The target was an acyl carrier protein from Alphaproteobacteria.

Target sequence: MTEAEIIDRIEALVRDELDDDAISIQRSTRAVDVPGWDSLAHVRIVVAIERAFGVRFPMSAIGDVRDVGGLVDLIRRTA

Starting nanobody, numbered sequentially along the chain: EVQLVESGGGLVEAGGSLRLSCVASGLTFSSYGMAWFRQVPGQEREFVSHISRKSLITYYADSVKGRFTISRDNAKNAMYLQMNELKPDDTAVYYCAALRRSSKSVYSPDEYLFWGQGTQVTVSS

Structure prediction before any mutation:
């Protein structure tokens, strides 16, 4: 999958989890920049990503990700 | 077959109120963000309001904020627009629309996959 395709899928998952169709995601997007993406939502979003991409992230990786680019890179390393 | 059917339009005096309804069939209604657009002949469709799938988030065009209220009832496959303090400038055909799942914007008509036939709202001065 291209990075753009991965980001599009992450965007869909975030929109679904936060019930907000106006959310826009790009590589530089951080959770703090997205309304509703708090610590509880973050865990749910990461679980949704694991399911969608068929990957399993180490527990430490969940807390270390600073932006969507980090999620993209983690997906590619773990796939 | 997906169908969206608007109703509730009509003729009303300035300052009056109308309530529009949009009833959906042939889709899993609760899986779609929904919106109202309006169009005056010779102009492009104008965004009016959007409501998220679970009704947690709403968006309004600046011109209708405080006067219009969007809502939905997923059990009835229906979306509504309560229009208060109507002005002649609100005269238009009003369309309900369902947002494509991978949309890039809630505001652009190009991002909406299914459309109703429209219902006319005419506000007399």

All structures and outcomes here were computed, and none was checked by experiment.

The first design combined G33->Y in CDR1 with L56->R in CDR2, and it was predicted to bind worse than the starting nanobody. G33 had only grazed the target's D21, while L56 had rested against the target's D19 and hydrogen-bonded to it through the backbone. The variant could not be placed reliably. Tyrosine may have been too bulky for the space left by glycine, but the two changes could not be separated.

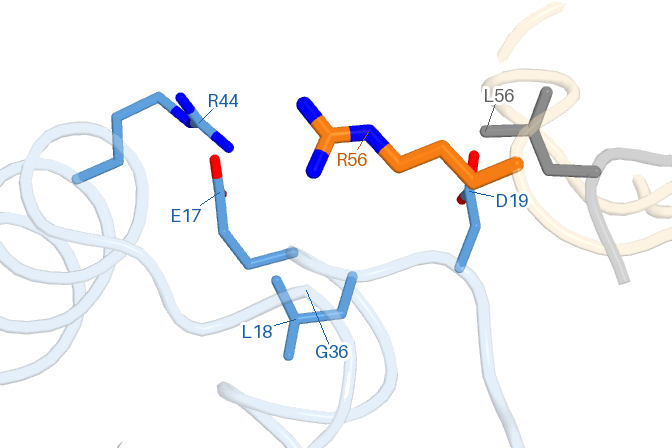
L56->R near the target's E17, L18 and D19, with the old side chain gray, the new one orange and target residues blue. These views use one predicted model apiece and draw its polar contacts as dashes; only those that persist from model to model count as bonds in the text.

With I51->V and S55->N in CDR2, the binder appeared in the model to underperform the baseline, still the starting sequence. I51 had been in marginal contact with the target's D21, and S55 with its D19. Again no dependable binding mode emerged, which such faint contacts did not explain.

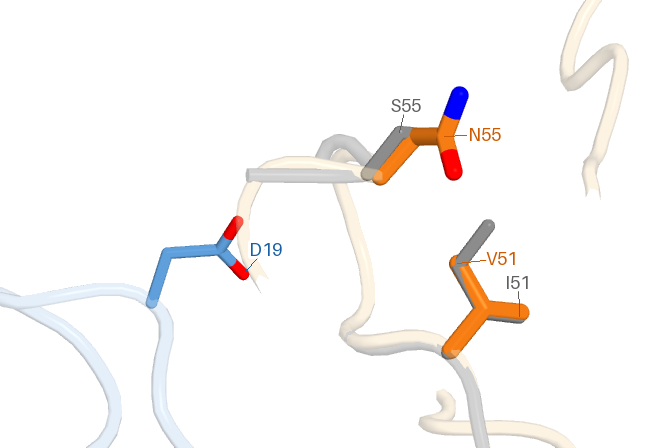
S55->N and I51->V near the target's D19, with the variant laid onto the earlier design's pose.

Pairing I57->V in CDR2 with S103->A in CDR3 made the binder superior to the baseline in predicted binding. Valine lay against the target's D20 just as isoleucine had. Alanine gave up the serine's side-chain hydrogen bond to the target's R15 but kept the backbone one, so the hydroxyl seemed dispensable. The contacts offered no clear reason for the gain, and both changes were carried forward.

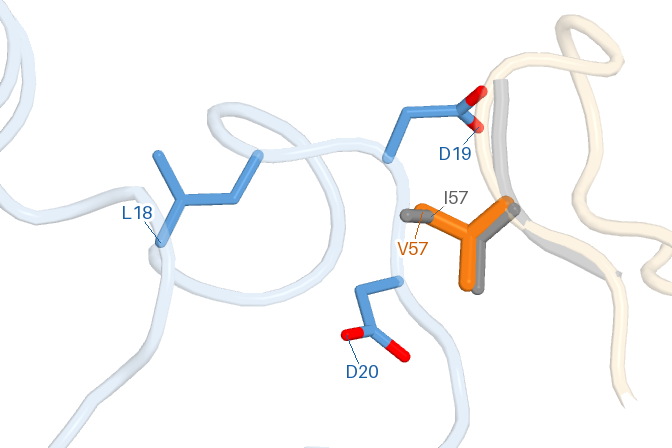
I57->V beside the target's L18, D19 and D20.

Next came V106->I in CDR3, and the prediction was, in a word, better. Valine had leaned on the target's D21 and A22, and isoleucine met the same residues. Its extra carbon probably filled the space against that loop more snugly while keeping the surface nonpolar. This design became the baseline.

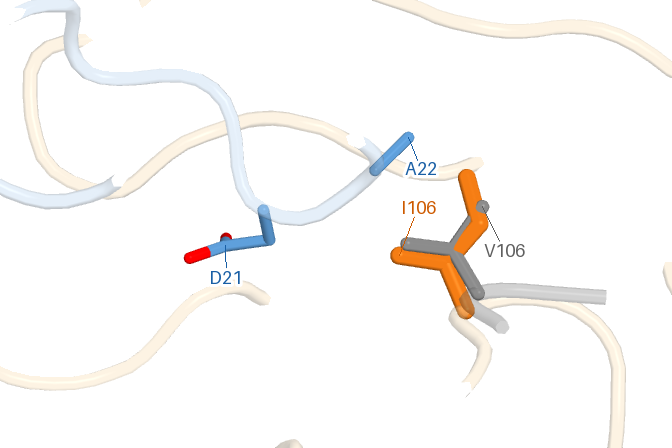
V106->I beside the target's D21 and A22.

Computed binding strength for the I106->N variant was far lower than for the baseline. Isoleucine had covered the target's D21 and A22, whereas with asparagine the complex had no trustworthy arrangement. The two side chains are not very different in size, so the likely trouble was a polar amide where a hydrocarbon had fitted. I106 stayed.

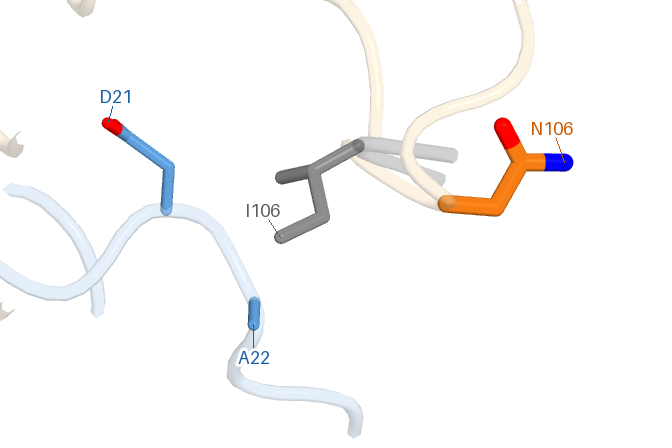
I106->N beside the target's D21 and A22.

With L56->S, the modelled binder outperformed the baseline. Serine kept leucine's backbone hydrogen bond and close contact with the target's D19, and added a hydrogen bond from its side chain. A small hydroxyl plausibly suited that carboxylate better than a greasy leucine, since it can replace some of the water an aspartate sheds on binding. S56 joined the baseline.

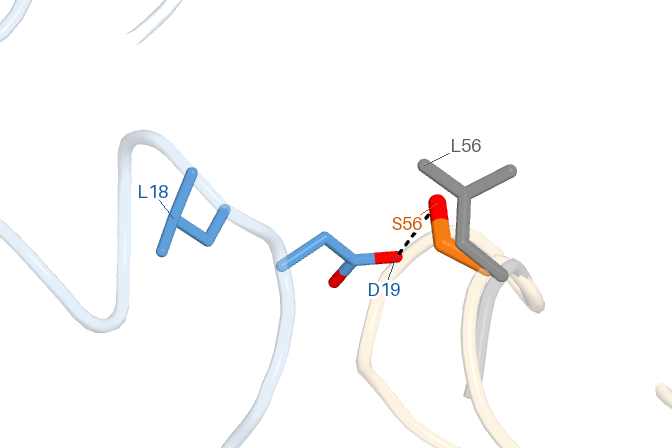
L56->S beside the target's L18 and D19.

With G33->A in CDR1 and R101->A in CDR3, the binder was expected to bind better. Alanine at 33 only brushed the target's D21, as glycine had. R101 had been in glancing contact with the target's R15, and A101 made no lasting contact at all. Removing a positive charge near R15 may have helped, or alanine may have steadied CDR1, but neither change was tried alone. Both were kept, even though the binder's H50 lost its hydrogen bond and packing with D21.

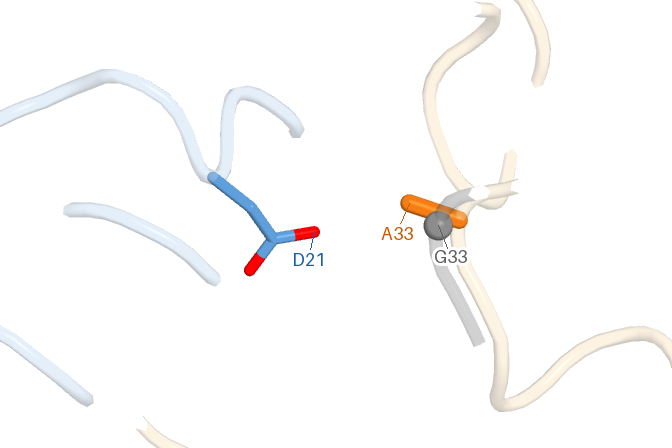
G33->A beside the target's D21.

A design with A33->S and V57->P fell short of this new baseline in the prediction. S33 gained a hydrogen bond to the target's D21, and P57 still touched its D20. New salt bridges ran from the binder's R53 to D19 and from its K104 to the target's D8. However, R53 lost its bridge to the target's D16, the binder's S52 lost its bond to the D19 backbone, and S56 lost its own backbone bond to D19. Proline may have distorted CDR2, though the serine could also have contributed.

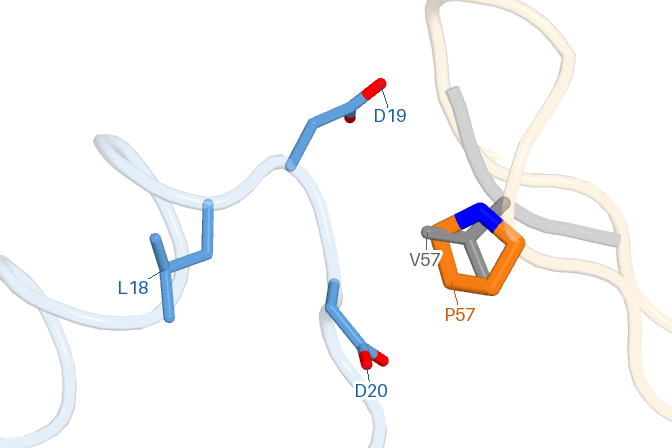
V57->P beside the target's L18, D19 and D20.

In predicted binding, R53->Y together with V57->K left the binder far inferior to the baseline. R53, in CDR2, had formed salt bridges with the target's D16 and D21 and a hydrogen bond to the backbone of its R15. Tyrosine replaced these with a hydrogen bond to D16, while the backbone bond to D19 survived. K57 stayed against the target's D20 and added a salt bridge to it. Losing the arginine looked the likelier cause, but the lysine could not be cleared.

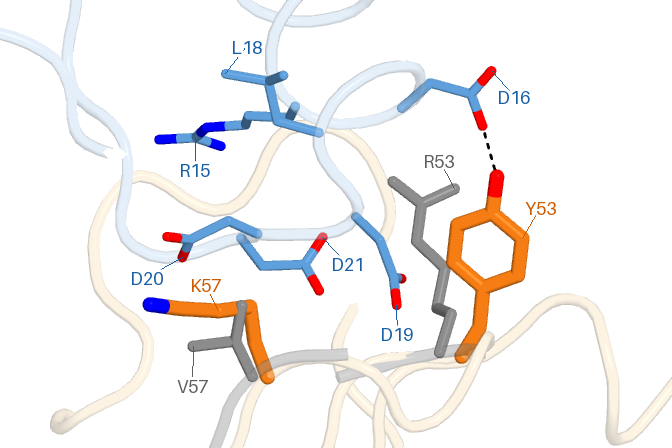
R53->Y and V57->K among the target's R15, D16, D19, D20 and D21.

For I106->R, the computed verdict was much worse. Isoleucine, which by now rested only on the target's A22, gave way to an arginine that kept this contact and formed a salt bridge with its D20. The binder's R53 also settled against D21. In exchange, the binder's V57 and Y59 no longer lay against D20, nor S56 against D19. Reaching for the charge seemed to have loosened the fit of CDR2, and, as with asparagine, a polar group was a poor substitute for isoleucine.

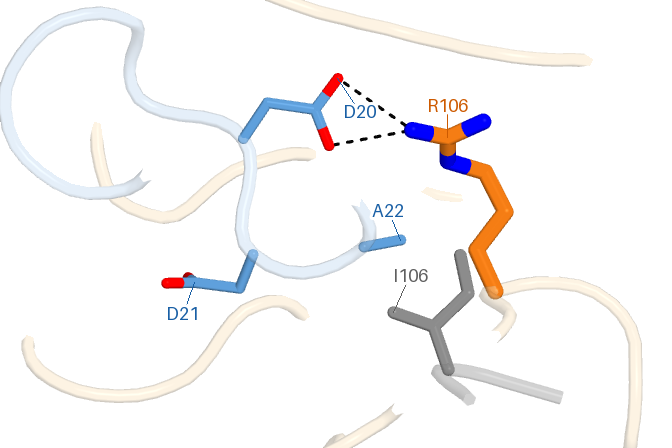
I106->R beside the target's D20, D21 and A22.

Predicted affinity for the R53->S variant was lower than for the baseline. Serine kept the backbone hydrogen bond to the target's D19 and added one from its hydroxyl, but the salt bridges to D16 and D21 and the bond to the R15 backbone were gone. This change, made alone, suggested that the position needed a long, positively charged side chain to span the acidic residues of the target's helix and loop.

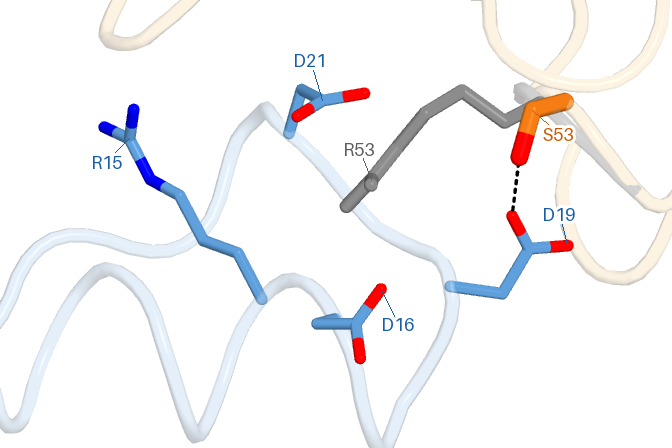
R53->S among the target's R15, D16, D19 and D21.

Carrying K54->R and Y59->I in CDR2, the modelled binder underperformed the baseline. Arginine reproduced the lysine's backbone hydrogen bond and packing with the target's D19. Y59 had hydrogen-bonded to the target's D20 and lain across D20 and A22, whereas isoleucine only skimmed A22. The binder's A33 drew closer to D21. The loss of the tyrosine's ring and hydroxyl was the more natural explanation, although it was not isolated.

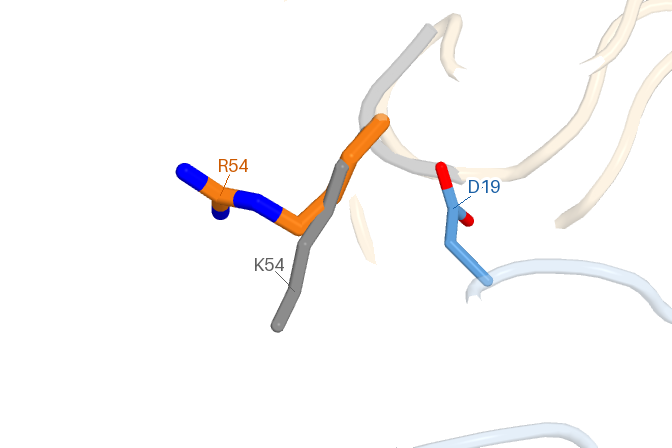
K54->R beside the target's D19.

With S52->H in CDR2, the binder was predicted to bind far worse. Serine had sat tight against the target's D19, hydrogen-bonding to both its backbone and its side chain. With histidine, no convincing complex was found. An imidazole can make hydrogen bonds too, but it was presumably too large to make them from so close.

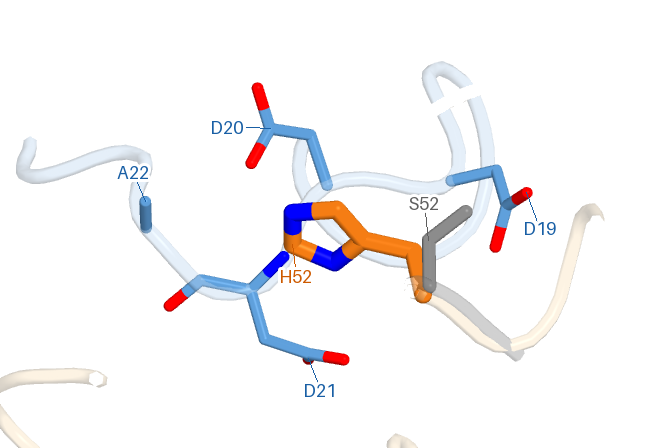
S52->H near the target's D19, D20 and D21, with the variant laid onto the earlier design's pose.

The S52->R design appeared, by computation, to trail the baseline by a wide margin. Serine's bonds to the target's D19 again gave way to an unresolved binding mode. A positive charge might seem attractive beside a run of aspartates, but together with the histidine result this suggested that there was no room here for a large side chain, whatever its charge.

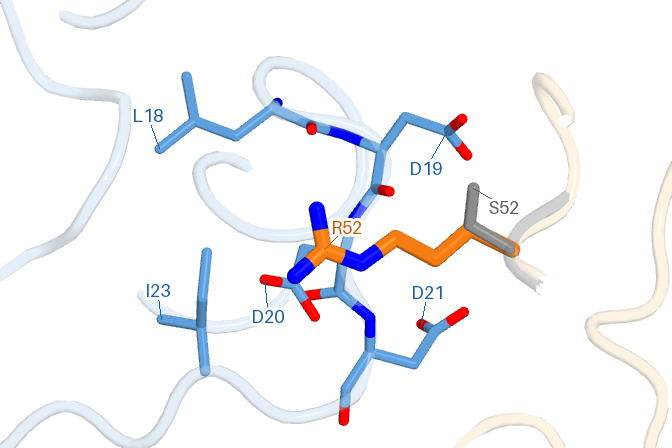
S52->R near the target's D19, D20 and D21, with the variant laid onto the earlier design's pose.

In CDR3, L99->R made the binder's expected binding markedly inferior to the baseline's. Leucine had simply rested on the target's D21. Arginine kept that contact and hydrogen-bonded to the D21 backbone, but it also brought its charge close to the target's R15. That repulsion probably outweighed both the new bond and the salt bridges that the binder's K104 gained with the target's D8 and E11.

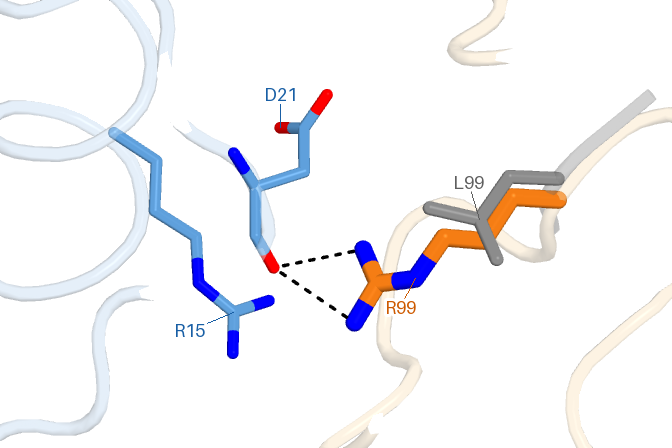
L99->R beside the target's R15 and D21.

For S52->A with K54->G, the prediction came to far worse. A52 still touched the target's D19 but lost the serine's hydrogen bonds, and G54 kept the backbone bond while losing the lysine's packing. The binder's S56 also came away from D19 entirely, and a new salt bridge from R53 to D19 did not compensate. The cradle around this aspartate seemed to have opened, through the missing hydroxyl, the flexible glycine or both.

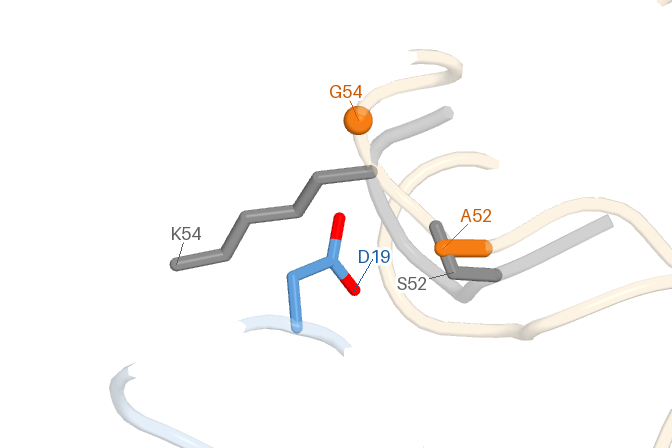
S52->A and K54->G beside the target's D19.

Modelled binding strength for the K54->L variant was below that of the baseline. Leucine made the same backbone hydrogen bond and packing with the target's D19 as lysine, so the contacts did not account for the drop. Lysine's charge may have helped at longer range against this acidic surface, even without a salt bridge.

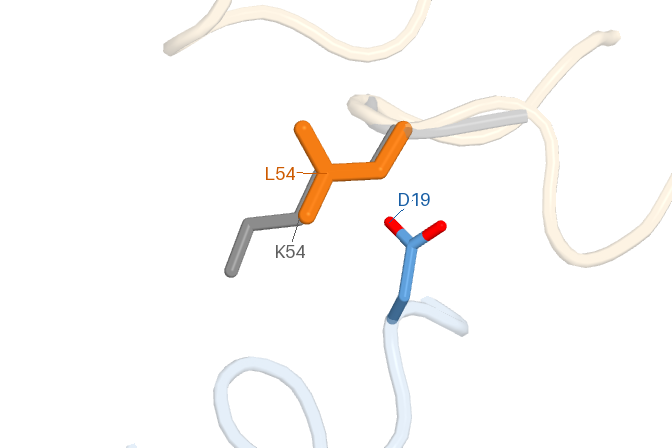
K54->L beside the target's D19.

The best design overall was therefore the one completed by G33->A and R101->A, which also carried L56->S, I57->V, S103->A and V106->I. It was predicted to bind far better than the starting nanobody, with a confidently modelled interface.

Its sequence: EVQLVESGGGLVEAGGSLRLSCVASGLTFSSYAMAWFRQVPGQEREFVSHISRKSSVTYYADSVKGRFTISRDNAKNAMYLQMNELKPDDTAVYYCAALRASAKSIYSPDEYLFWGQGTQVTVSS

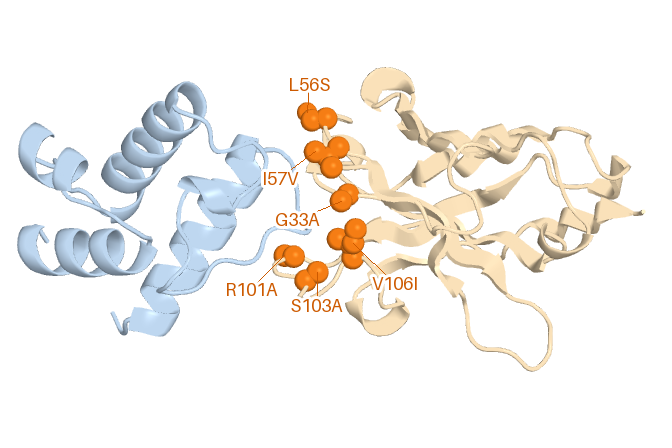
The whole final complex, with the target pale blue, the binder pale orange and the side chains that differ from the start as orange spheres.

The predictions favored a binder that gripped the target's acidic loop, D19 to A22, and the adjoining helical residues R15 and D16, mainly through CDR2. D19 was the center, held by small hydroxyl side chains at binder positions 52 and 56 and by backbone hydrogen bonds from 53, 54 and 56. Position 53 did best with arginine, bridging D16 and D21, and 54 with lysine. Valine at 57 and tyrosine at 59 covered D20, though neither was tested alone. From CDR3, the models favored nonpolar side chains, with leucine at 99 against D21 and isoleucine at 106 against A22, while the backbone of 103 held R15.

They disfavored bulk at 52, polar or charged groups at 106, the loss of arginine at 53, and a positive charge at 99, next to the target's R15. Acidic as this site was, designs that gained a salt bridge repeatedly fared worse in prediction when they also gave up existing contacts or put like charges together.